Antibody Fv design against a Brachybacterium SDR family oxidoreductase

The target is an SDR family oxidoreductase from Brachybacterium: MRSGGVLVNVSSGAATTGAPGEYVHYAAAKAGVDALTKGLAIEVAPRGIRVIGVAPGTVDTQVHADAGEPGRPERIARMHPMGRVGRPEEIASVIAFALSADAGYVAGTTIRAAGGV

The starting Fv, numbered sequentially along each chain: VH: EVQLVESGGGLVQPGGSLRLSCVASGLTSGLLVMSWVRQAPGKGLEWVSAIDDIGGSTYYSDSVKGRFTISRDSSMNTLYLQMDSLRVEDTAVYFCARLPQFALGPGILLFNSEFYWGQGTLVTVSS VL: QSVVTQPPSVSAAPGQKVTISCSGGSFINVLSFVSWYQQLPGTAPKLLIYDNSKRPSGIPDRFSGSKSGTSATLDITGLQTGDEADYYCGTVDIFSSSFVFGGGTKLTVL

In silico complex, binder last:
Amino acid sequence: MRSGGVLVNVSSGAATTGAPGEYVHYAAAKAGVDALTKGLAIEVAPRGIRVIGVAPGTVDTQVHADAGEPGRPERIARMHPMGRVGRPEEIASVIAFALSADAGYVAGTTIRAAGGV
Amino acid sequence: EVQLVESGGGLVQPGGSLRLSCVASGLTSGLLVMSWVRQAPGKGLEWVSAIDDIGGSTYYSDSVKGRFTISRDSSMNTLYLQMDSLRVEDTAVYFCARLPQFALGPGILLFNSEFYWGQGTLVTVSS
Amino acid sequence: QSVVTQPPSVSAAPGQKVTISCSGGSFINVLSFVSWYQQLPGTAPKLLIYDNSKRPSGIPDRFSGSKSGTSATLDITGLQTGDEADYYCGTVDIFSSSFVFGGGTKLTVL
């Protein structure tokens, strides 16, 4: 059972890269989420509430945009330091860690789960 | 021990109003996010509304938006639901609850530390 | 919003295992956290499972939850006559800031 509640803010790797040539408005919104994570964490910490961001990179899903761009997952994989895109369960595991007691001192920061990007 | 006790239910005509209360005792972390959930006779559970004490925002299902107003009095650990322009289909047992999680906004997820349900209060909207 | 779907009923004999599914298109996905509720006749709902698979204190381990892809399940082993109840799954709609329950499943113990 988690103590005091946990706020998880889902961000994106775009918040730090800026997503040039793709999604600059999305990147700006997600950078705002990252700033909110820090500010809110400080405000609610006295209540025993932790605030943690999770910033996924590219994740392979059954309905991923590769139906509209068939080669995109392969192109993205070649551009990743780990040679692959992430799996949905890898992001879920990071969120599960953020909720766990093992993350009890993790607050006001964003965990980037983007394969080195 | 945490207890949630609802009151204010009763019989009302269509177009009428009622105000429900939920008094929470024994909470250690304040209200956090609290919800109203209703169940029409013989039907399933339907989430109605929520309020948070983090940003102070309120949330409503489409079925009640514009007619119901959720509010709180943190000094008394009390949650309210003002129900206006009541319809027959609003007939239900109304529960207050602290559910395991809620979304405060796009991608902003709260996971509650403690989980509770009240015993419910019956609202009947009938001519 | 998409409907969160459960079978309307399931049945099994005492001592048996029963599995109740919960699926809902966009509501049950990689970022979803599913909770399960038991409602005995004439009573308020009670939380059985939260965060997909965790049990609150006082819930025996013969109740277990899991989530895979776009589906979540509640398993009940060692079925007892007192388990006869309605069972609901629930999850957050992260895009509309709302909570969604499944339609409910009536468990009959034969």

All structures and outcomes here are computed predictions rather than measurements, and real binding may differ.

1. Heavy-chain L32I + light-chain D51N comes out ahead of the starting design in the prediction and becomes the baseline. In CDR-H1, the leucine rests against target I49, and the isoleucine keeps that contact while also reaching target G4. Light-chain position 51 only grazes target L99 either way. The branched side chain may fit better, or losing a charge beside a leucine may help.

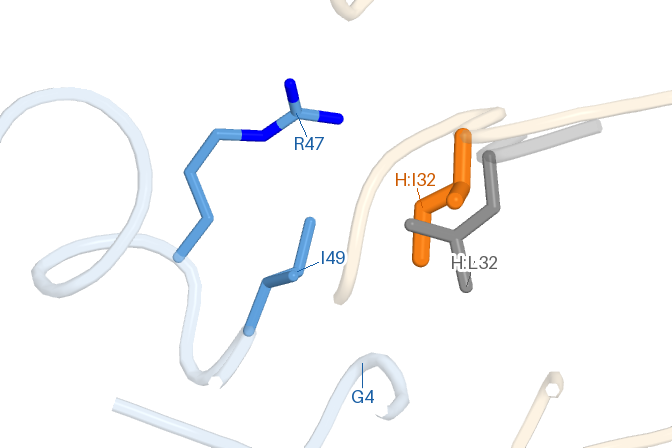
Heavy-chain L32I near target G4, R47 and I49, with the old side chain gray, the new one orange and target residues blue. In every panel, a dashed line is a polar contact in that particular model; some don't hold up in repeat predictions, and the text doesn't count them.

2. With heavy-chain L110I+F111Y, the modelled interaction gets weaker, so both changes are dropped. These CDR-H3 residues lie along a target strand. Position 110 still meets target L7, and the tyrosine keeps the backbone hydrogen bond to V6 and the packing against V8 and L99, adding I95. Light-chain V30 gains target I91, but light-chain F33 loses L99. A hydroxyl may be unwelcome in this hydrophobic patch, though the isoleucine could also be responsible.

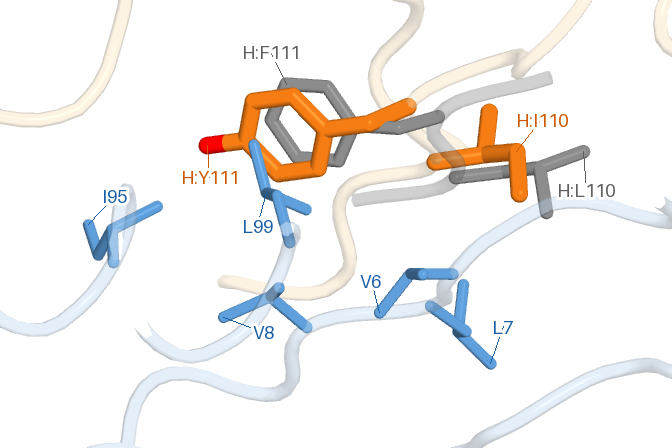
Heavy-chain L110I+F111Y with target V6, L7, V8, I95 and L99.

3. Heavy-chain S29F+S113K finishes about level with the baseline and is not kept. F29 lies against target R2, S3, G4 and G48, where serine made little contact. K113 trades a hydrogen bond to the target S3 backbone for bonds to the G4 and L99 backbones, and packs along S3 to G5. Much of the added contact involves the target's N-terminal loop, which may be too flexible to reward it.

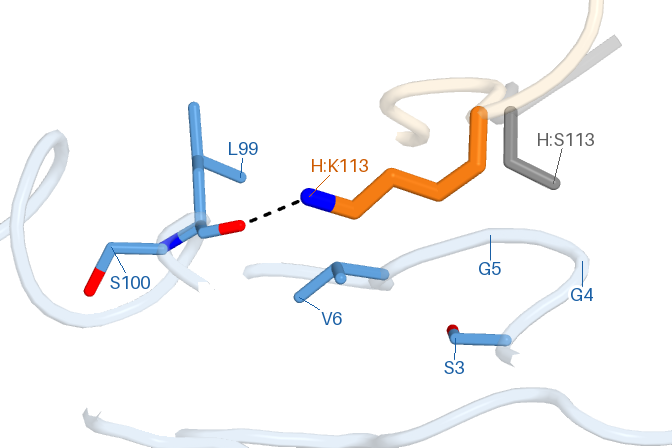
Heavy-chain S113K with target S3, G4, G5 and L99.

4. Heavy-chain L109F+L110D+E114V comes out far behind in the prediction and is discarded. The mutant cannot be placed reliably, so only the old contacts offer clues. In the baseline, L109 pairs its backbone with target V8, L110 covers target L7, and E114 has no stable partner. Putting a carboxylate against that target leucine is a plausible cause, but it is not tested alone.

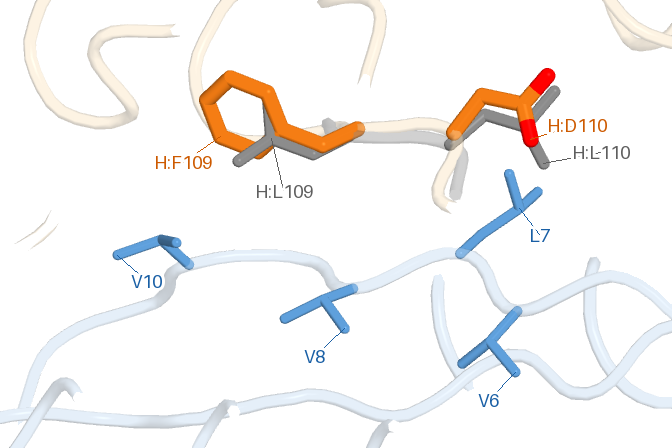
Heavy-chain L109F+L110D with target V6, L7, V8 and V10.

5. Heavy-chain N112I+S113Q leaves the modelled interaction essentially unchanged, and the baseline stays. Isoleucine skims target G4 and G5 just as asparagine does. Glutamine gives up the serine's hydrogen bond to the target S3 backbone and makes only glancing contacts, which suggests that this bond contributes little.

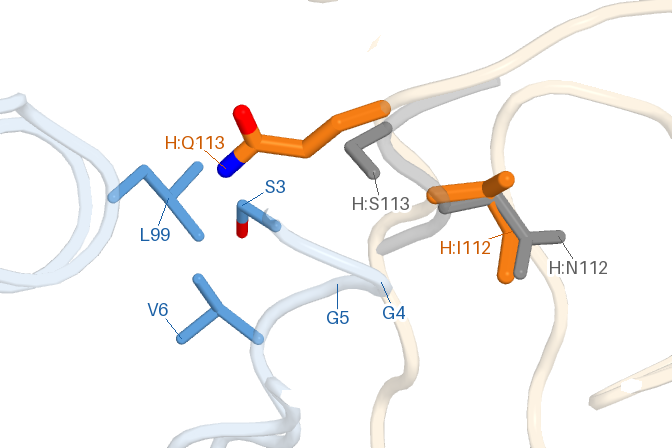
Heavy-chain N112I+S113Q with target S3, G4, G5, V6 and L99.

6. For heavy-chain G30D+G107I+F115A, the modelled interaction gets stronger, and all three changes carry forward. I107 retains the glycine's backbone hydrogen bond to target V10 and adds a side chain against V33, on a target helix. D30 now reaches target I49, while position 115 has no steady contact before or after. Heavy-chain L109 and F111 pick up target V10 and I95 respectively, and light-chain V30 gains A92, although heavy-chain S113 loses its hydrogen bond. Better burial of hydrophobic surface is a reasonable explanation, without singling out one change.

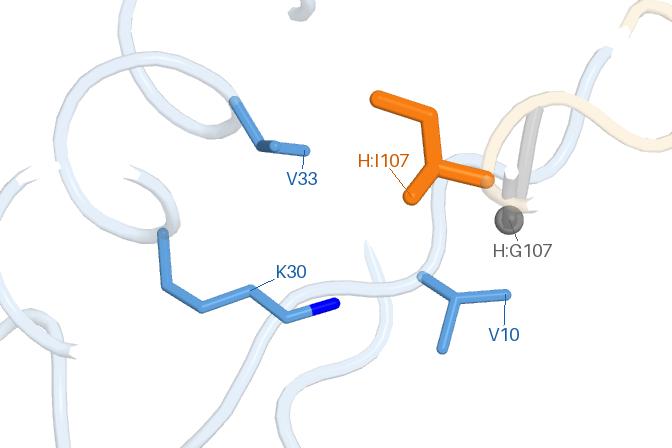
Heavy-chain G107I with target V10, K30 and V33.

7. Heavy-chain I32L+I107F falls behind the new baseline in the prediction and is set aside. Both residues keep their contacts, with L32 adding target L7 and F107 adding packing against V10. However, heavy-chain I108, L109 and F111 lose their packing against target L7, V10 and I95 respectively. The larger ring may gain its contact at the expense of the rest of CDR-H3, or the return to leucine may be the cost.

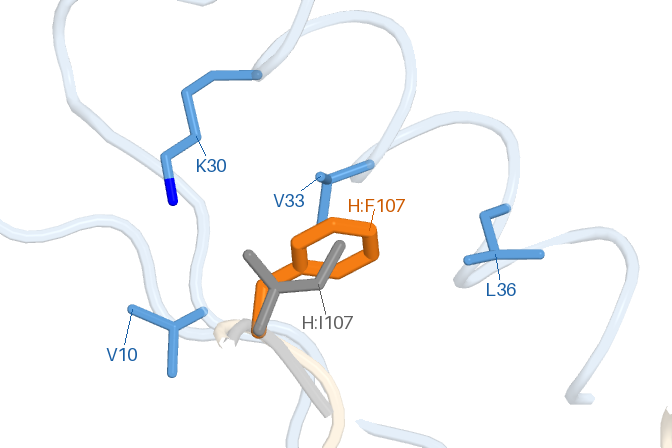
Heavy-chain I107F with target V10, K30, V33 and L36.

8. Heavy-chain L27Y+L109V makes the modelled interaction much weaker, so neither change is kept. Position 27 only brushes target R2 in both versions. V109 preserves the backbone bond to target V8 but no longer reaches V10. This hints that the length of leucine matters here, although so modest a difference in contacts does not fully explain so large a drop.

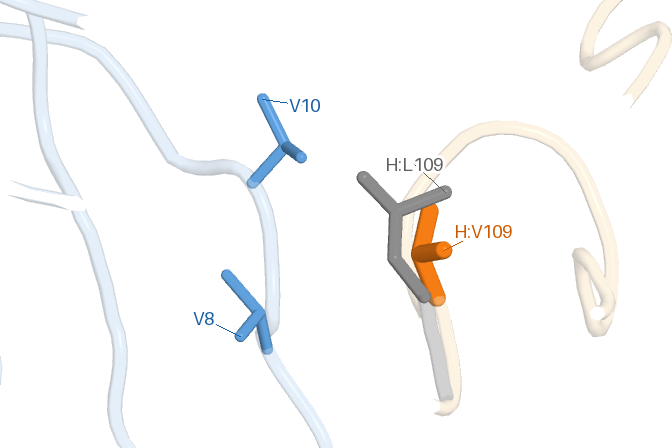
Heavy-chain L109V with target V8 and V10.

9. Heavy-chain G55V+N112Y comes out ahead in the prediction and takes over as the baseline. Where asparagine hardly reaches target G5, tyrosine lies across G4 and G5. Glycines leave their backbone exposed, which can suit a flat ring. Position 55 in CDR-H2 still has no stable partner, so any effect there is probably indirect. Light-chain V30 shifts from target A92 to E89 and light-chain L31 gains I91 and A92, while heavy-chain I108 and F111 lose L7 and I95 respectively.

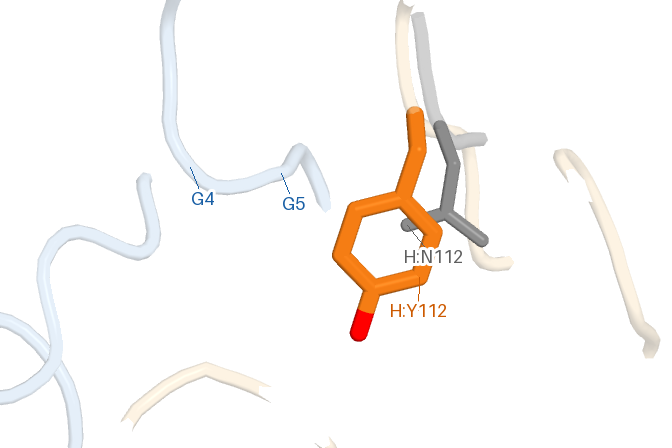
Heavy-chain N112Y with target G4 and G5.

10. Heavy-chain D30K+L31Q+F111W lands far behind in the prediction and is dropped. No dependable binding geometry emerges. In the baseline, D30 sits against target I49, heavy-chain L31 grazes R47, and F111 fits against V8 and L99. Tryptophan may be too bulky for that spot, and a lysine near target R47 could add charge repulsion.

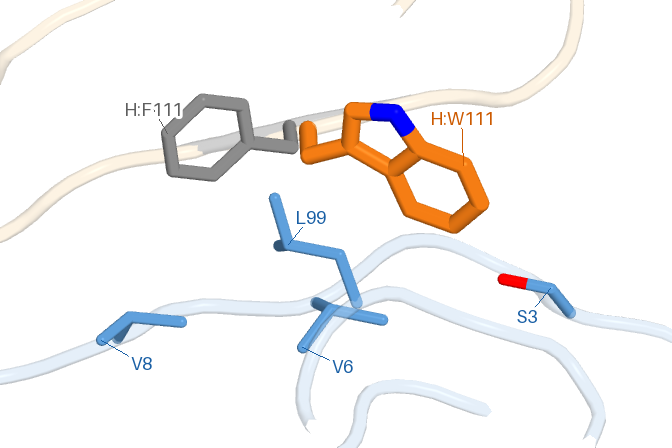
Heavy-chain F111W with target S3, V6, V8 and L99.

11. With heavy-chain I54T+P106H+L110P, the modelled interaction gets much weaker and the baseline stands. The mutant's position on the target is uncertain. P106 has only a marginal contact with target V10, but I54 and L110 cover target L40 and L7. Threonine offers less hydrophobic surface, and proline at 110 could distort the backbone between two residues that hydrogen-bond to the target strand.

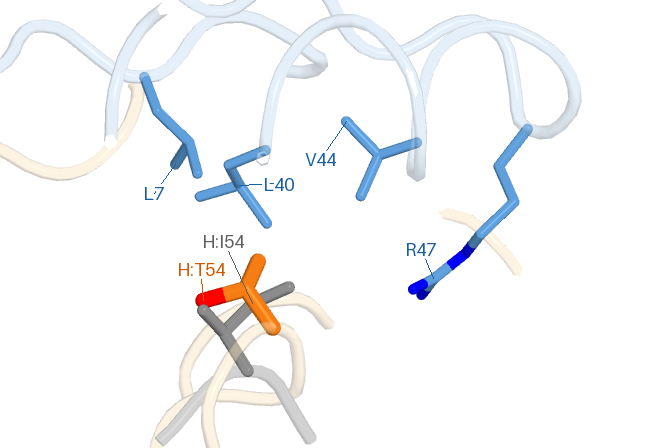
Heavy-chain I54T with target L7, L40, V44 and R47.

12. Heavy-chain I32V+D53N + light-chain N51Q roughly ties with the baseline and is not adopted. V32 keeps the contact with target I49. N53 replaces the salt bridge to target R47 with a hydrogen bond, and heavy-chain L31 gains a backbone hydrogen bond to the same arginine. Light-chain Q51 settles more closely against target L99. The salt bridge may be dispensable, or the new contacts may offset its loss.

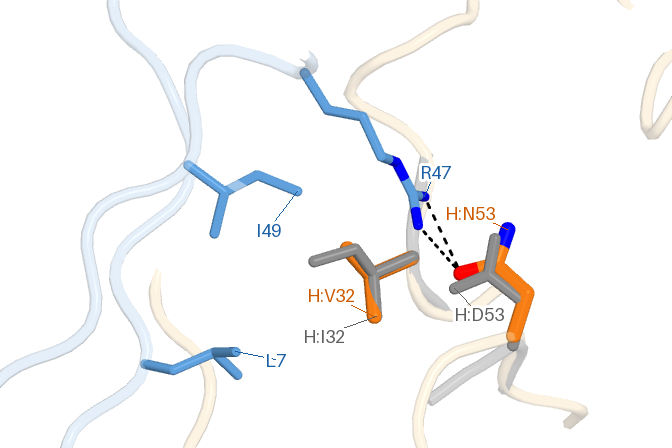
Heavy-chain I32V+D53N with target L7, R47 and I49.

13. Heavy-chain D30Q+F111L comes out a long way behind in the prediction and goes no further. L111 holds on to the backbone bond with target V6 and the contact with L99, but loses V8. Q30 leaves target I49 and only skims nearby residues. Heavy-chain L109 also loses target V10, and light-chain L31 loses I91. Leucine may underfill the space the phenyl ring occupies, though the change at 30 could share the blame.

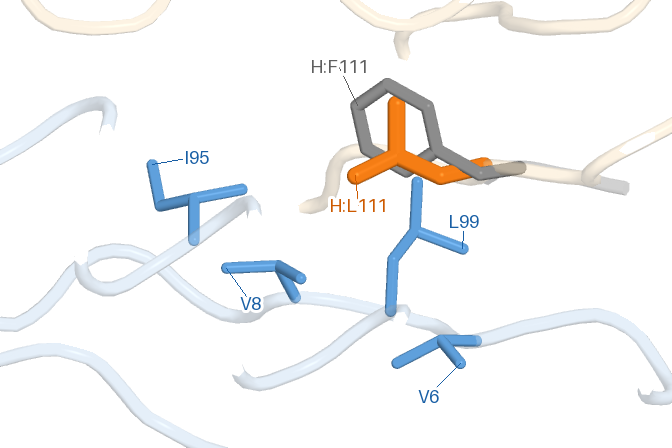
Heavy-chain F111L with target V6, V8, I95 and L99.

14. Heavy-chain S29P+I32L weakens the modelled interaction, and the baseline is retained. S29 by now makes a backbone hydrogen bond to target R47, which disappears with proline. L32 still meets target I49, and heavy-chain I54 gains L7. The lost bond or a stiffer CDR-H1 could account for the result. Leucine at 32 is also on the losing side in mutants 1 and 7, though always alongside another change.

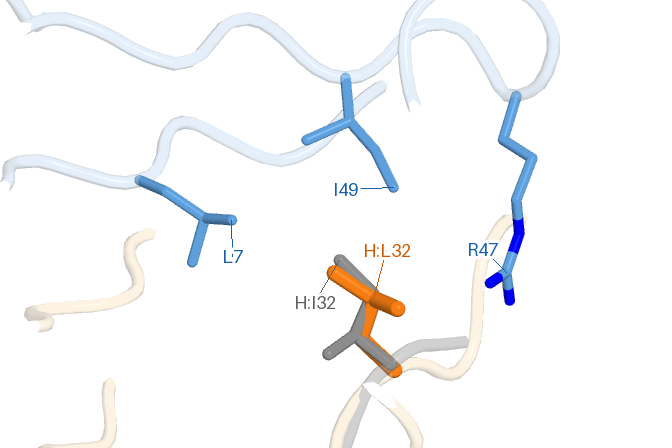
Heavy-chain I32L with target L7, R47 and I49.

15. Heavy-chain F111K + light-chain S57R trails far behind in the prediction and is rejected. The mutant has no trustworthy placement. Lysine would bring a charge to target V8 and L99, where the phenyl ring normally sits, and burying it there is likely to be costly. Light-chain S57 only brushes target R2, but an arginine in its place might repel that residue.

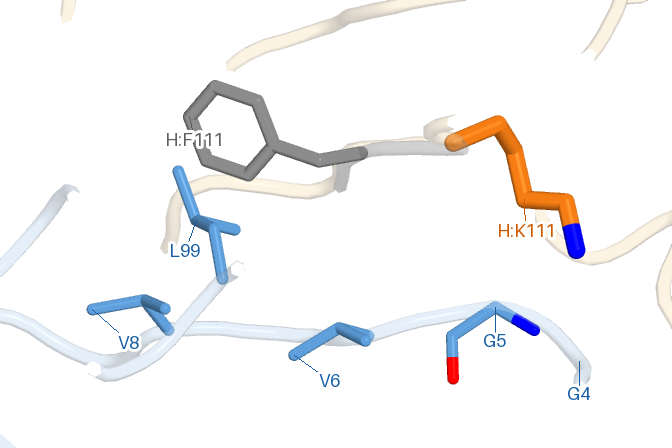
Heavy-chain F111K with target G4, G5, V6, V8 and L99.

16. For heavy-chain L109P+L110E + light-chain N51R, the modelled interaction gets far weaker, and nothing carries forward. The new contacts are too uncertain to read. Proline lacks the amide hydrogen used in strand pairing, so it could disrupt the bond between position 109 and target V8. The other two changes put charges beside target L7 and L99, both hydrophobic.

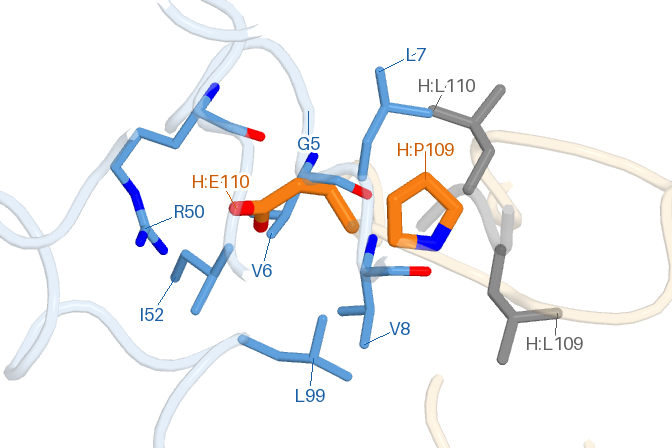
Heavy-chain L109P+L110E laid onto the baseline's pose, with target V6, L7, V8 and L99.

17. Heavy-chain F111Y+Y112D + light-chain N51Y ends up far behind in the prediction and is not kept. Again, no reliable complex emerges. Aspartate removes the ring that covers target G4 and G5, while the two new tyrosines could crowd target L99. F111Y also appears in the milder setback of mutant 2, so the accompanying changes may well add to the damage.

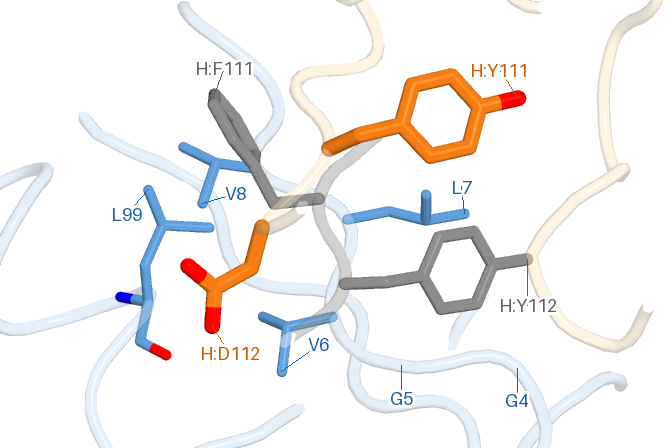
Heavy-chain F111Y+Y112D with target G4, G5, V6, V8 and L99.

The best design overall is mutant 9, which comes out far ahead of the start in the prediction and has a confidently modelled interface. It carries heavy-chain G30D+L32I+G55V+G107I+N112Y+F115A and light-chain D51N: VH: EVQLVESGGGLVQPGGSLRLSCVASGLTSDLIVMSWVRQAPGKGLEWVSAIDDIVGSTYYSDSVKGRFTISRDSSMNTLYLQMDSLRVEDTAVYFCARLPQFALGPIILLFYSEAYWGQGTLVTVSS VL: QSVVTQPPSVSAAPGQKVTISCSGGSFINVLSFVSWYQQLPGTAPKLLIYNNSKRPSGIPDRFSGSKSGTSATLDITGLQTGDEADYYCGTVDIFSSSFVFGGGTKLTVL

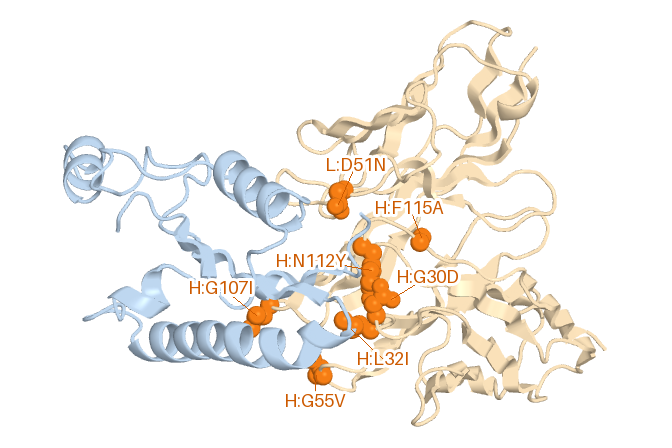
The final complex, with the target pale blue, the Fv pale orange and side chains that differ from the start as orange spheres.

What the predictions favor against this target is a CDR-H3 that pairs with its hydrophobic strand, with heavy-chain positions 107, 109 and 111 bonding backbone to backbone with target V10, V8 and V6. The preferred side chains are isoleucine at 107 against target V33, leucines at 109 and 110 against V10 and L7, phenylalanine at 111 against V8 and L99, and tyrosine at 112 over G4 and G5.

Around that core, heavy-chain I108 and I54 cover target L36 and L40, and light-chain V30, L31 and F33 lay nonpolar side chains along the target helix from P88 to L99. Heavy-chain D30 and a beta-branched residue at 32 appear to suit target I49. At the polar edges, heavy-chain S29 and D53 engage target R47, and heavy-chain E114 forms a salt bridge with target R2.

The predictions argue against charges or prolines within heavy-chain 109 to 111, and every mutant that replaces F111 falls behind, even with another aromatic. Extra contacts alone do not ensure a gain. Because every mutant combines changes, these preferences for individual positions remain inferences.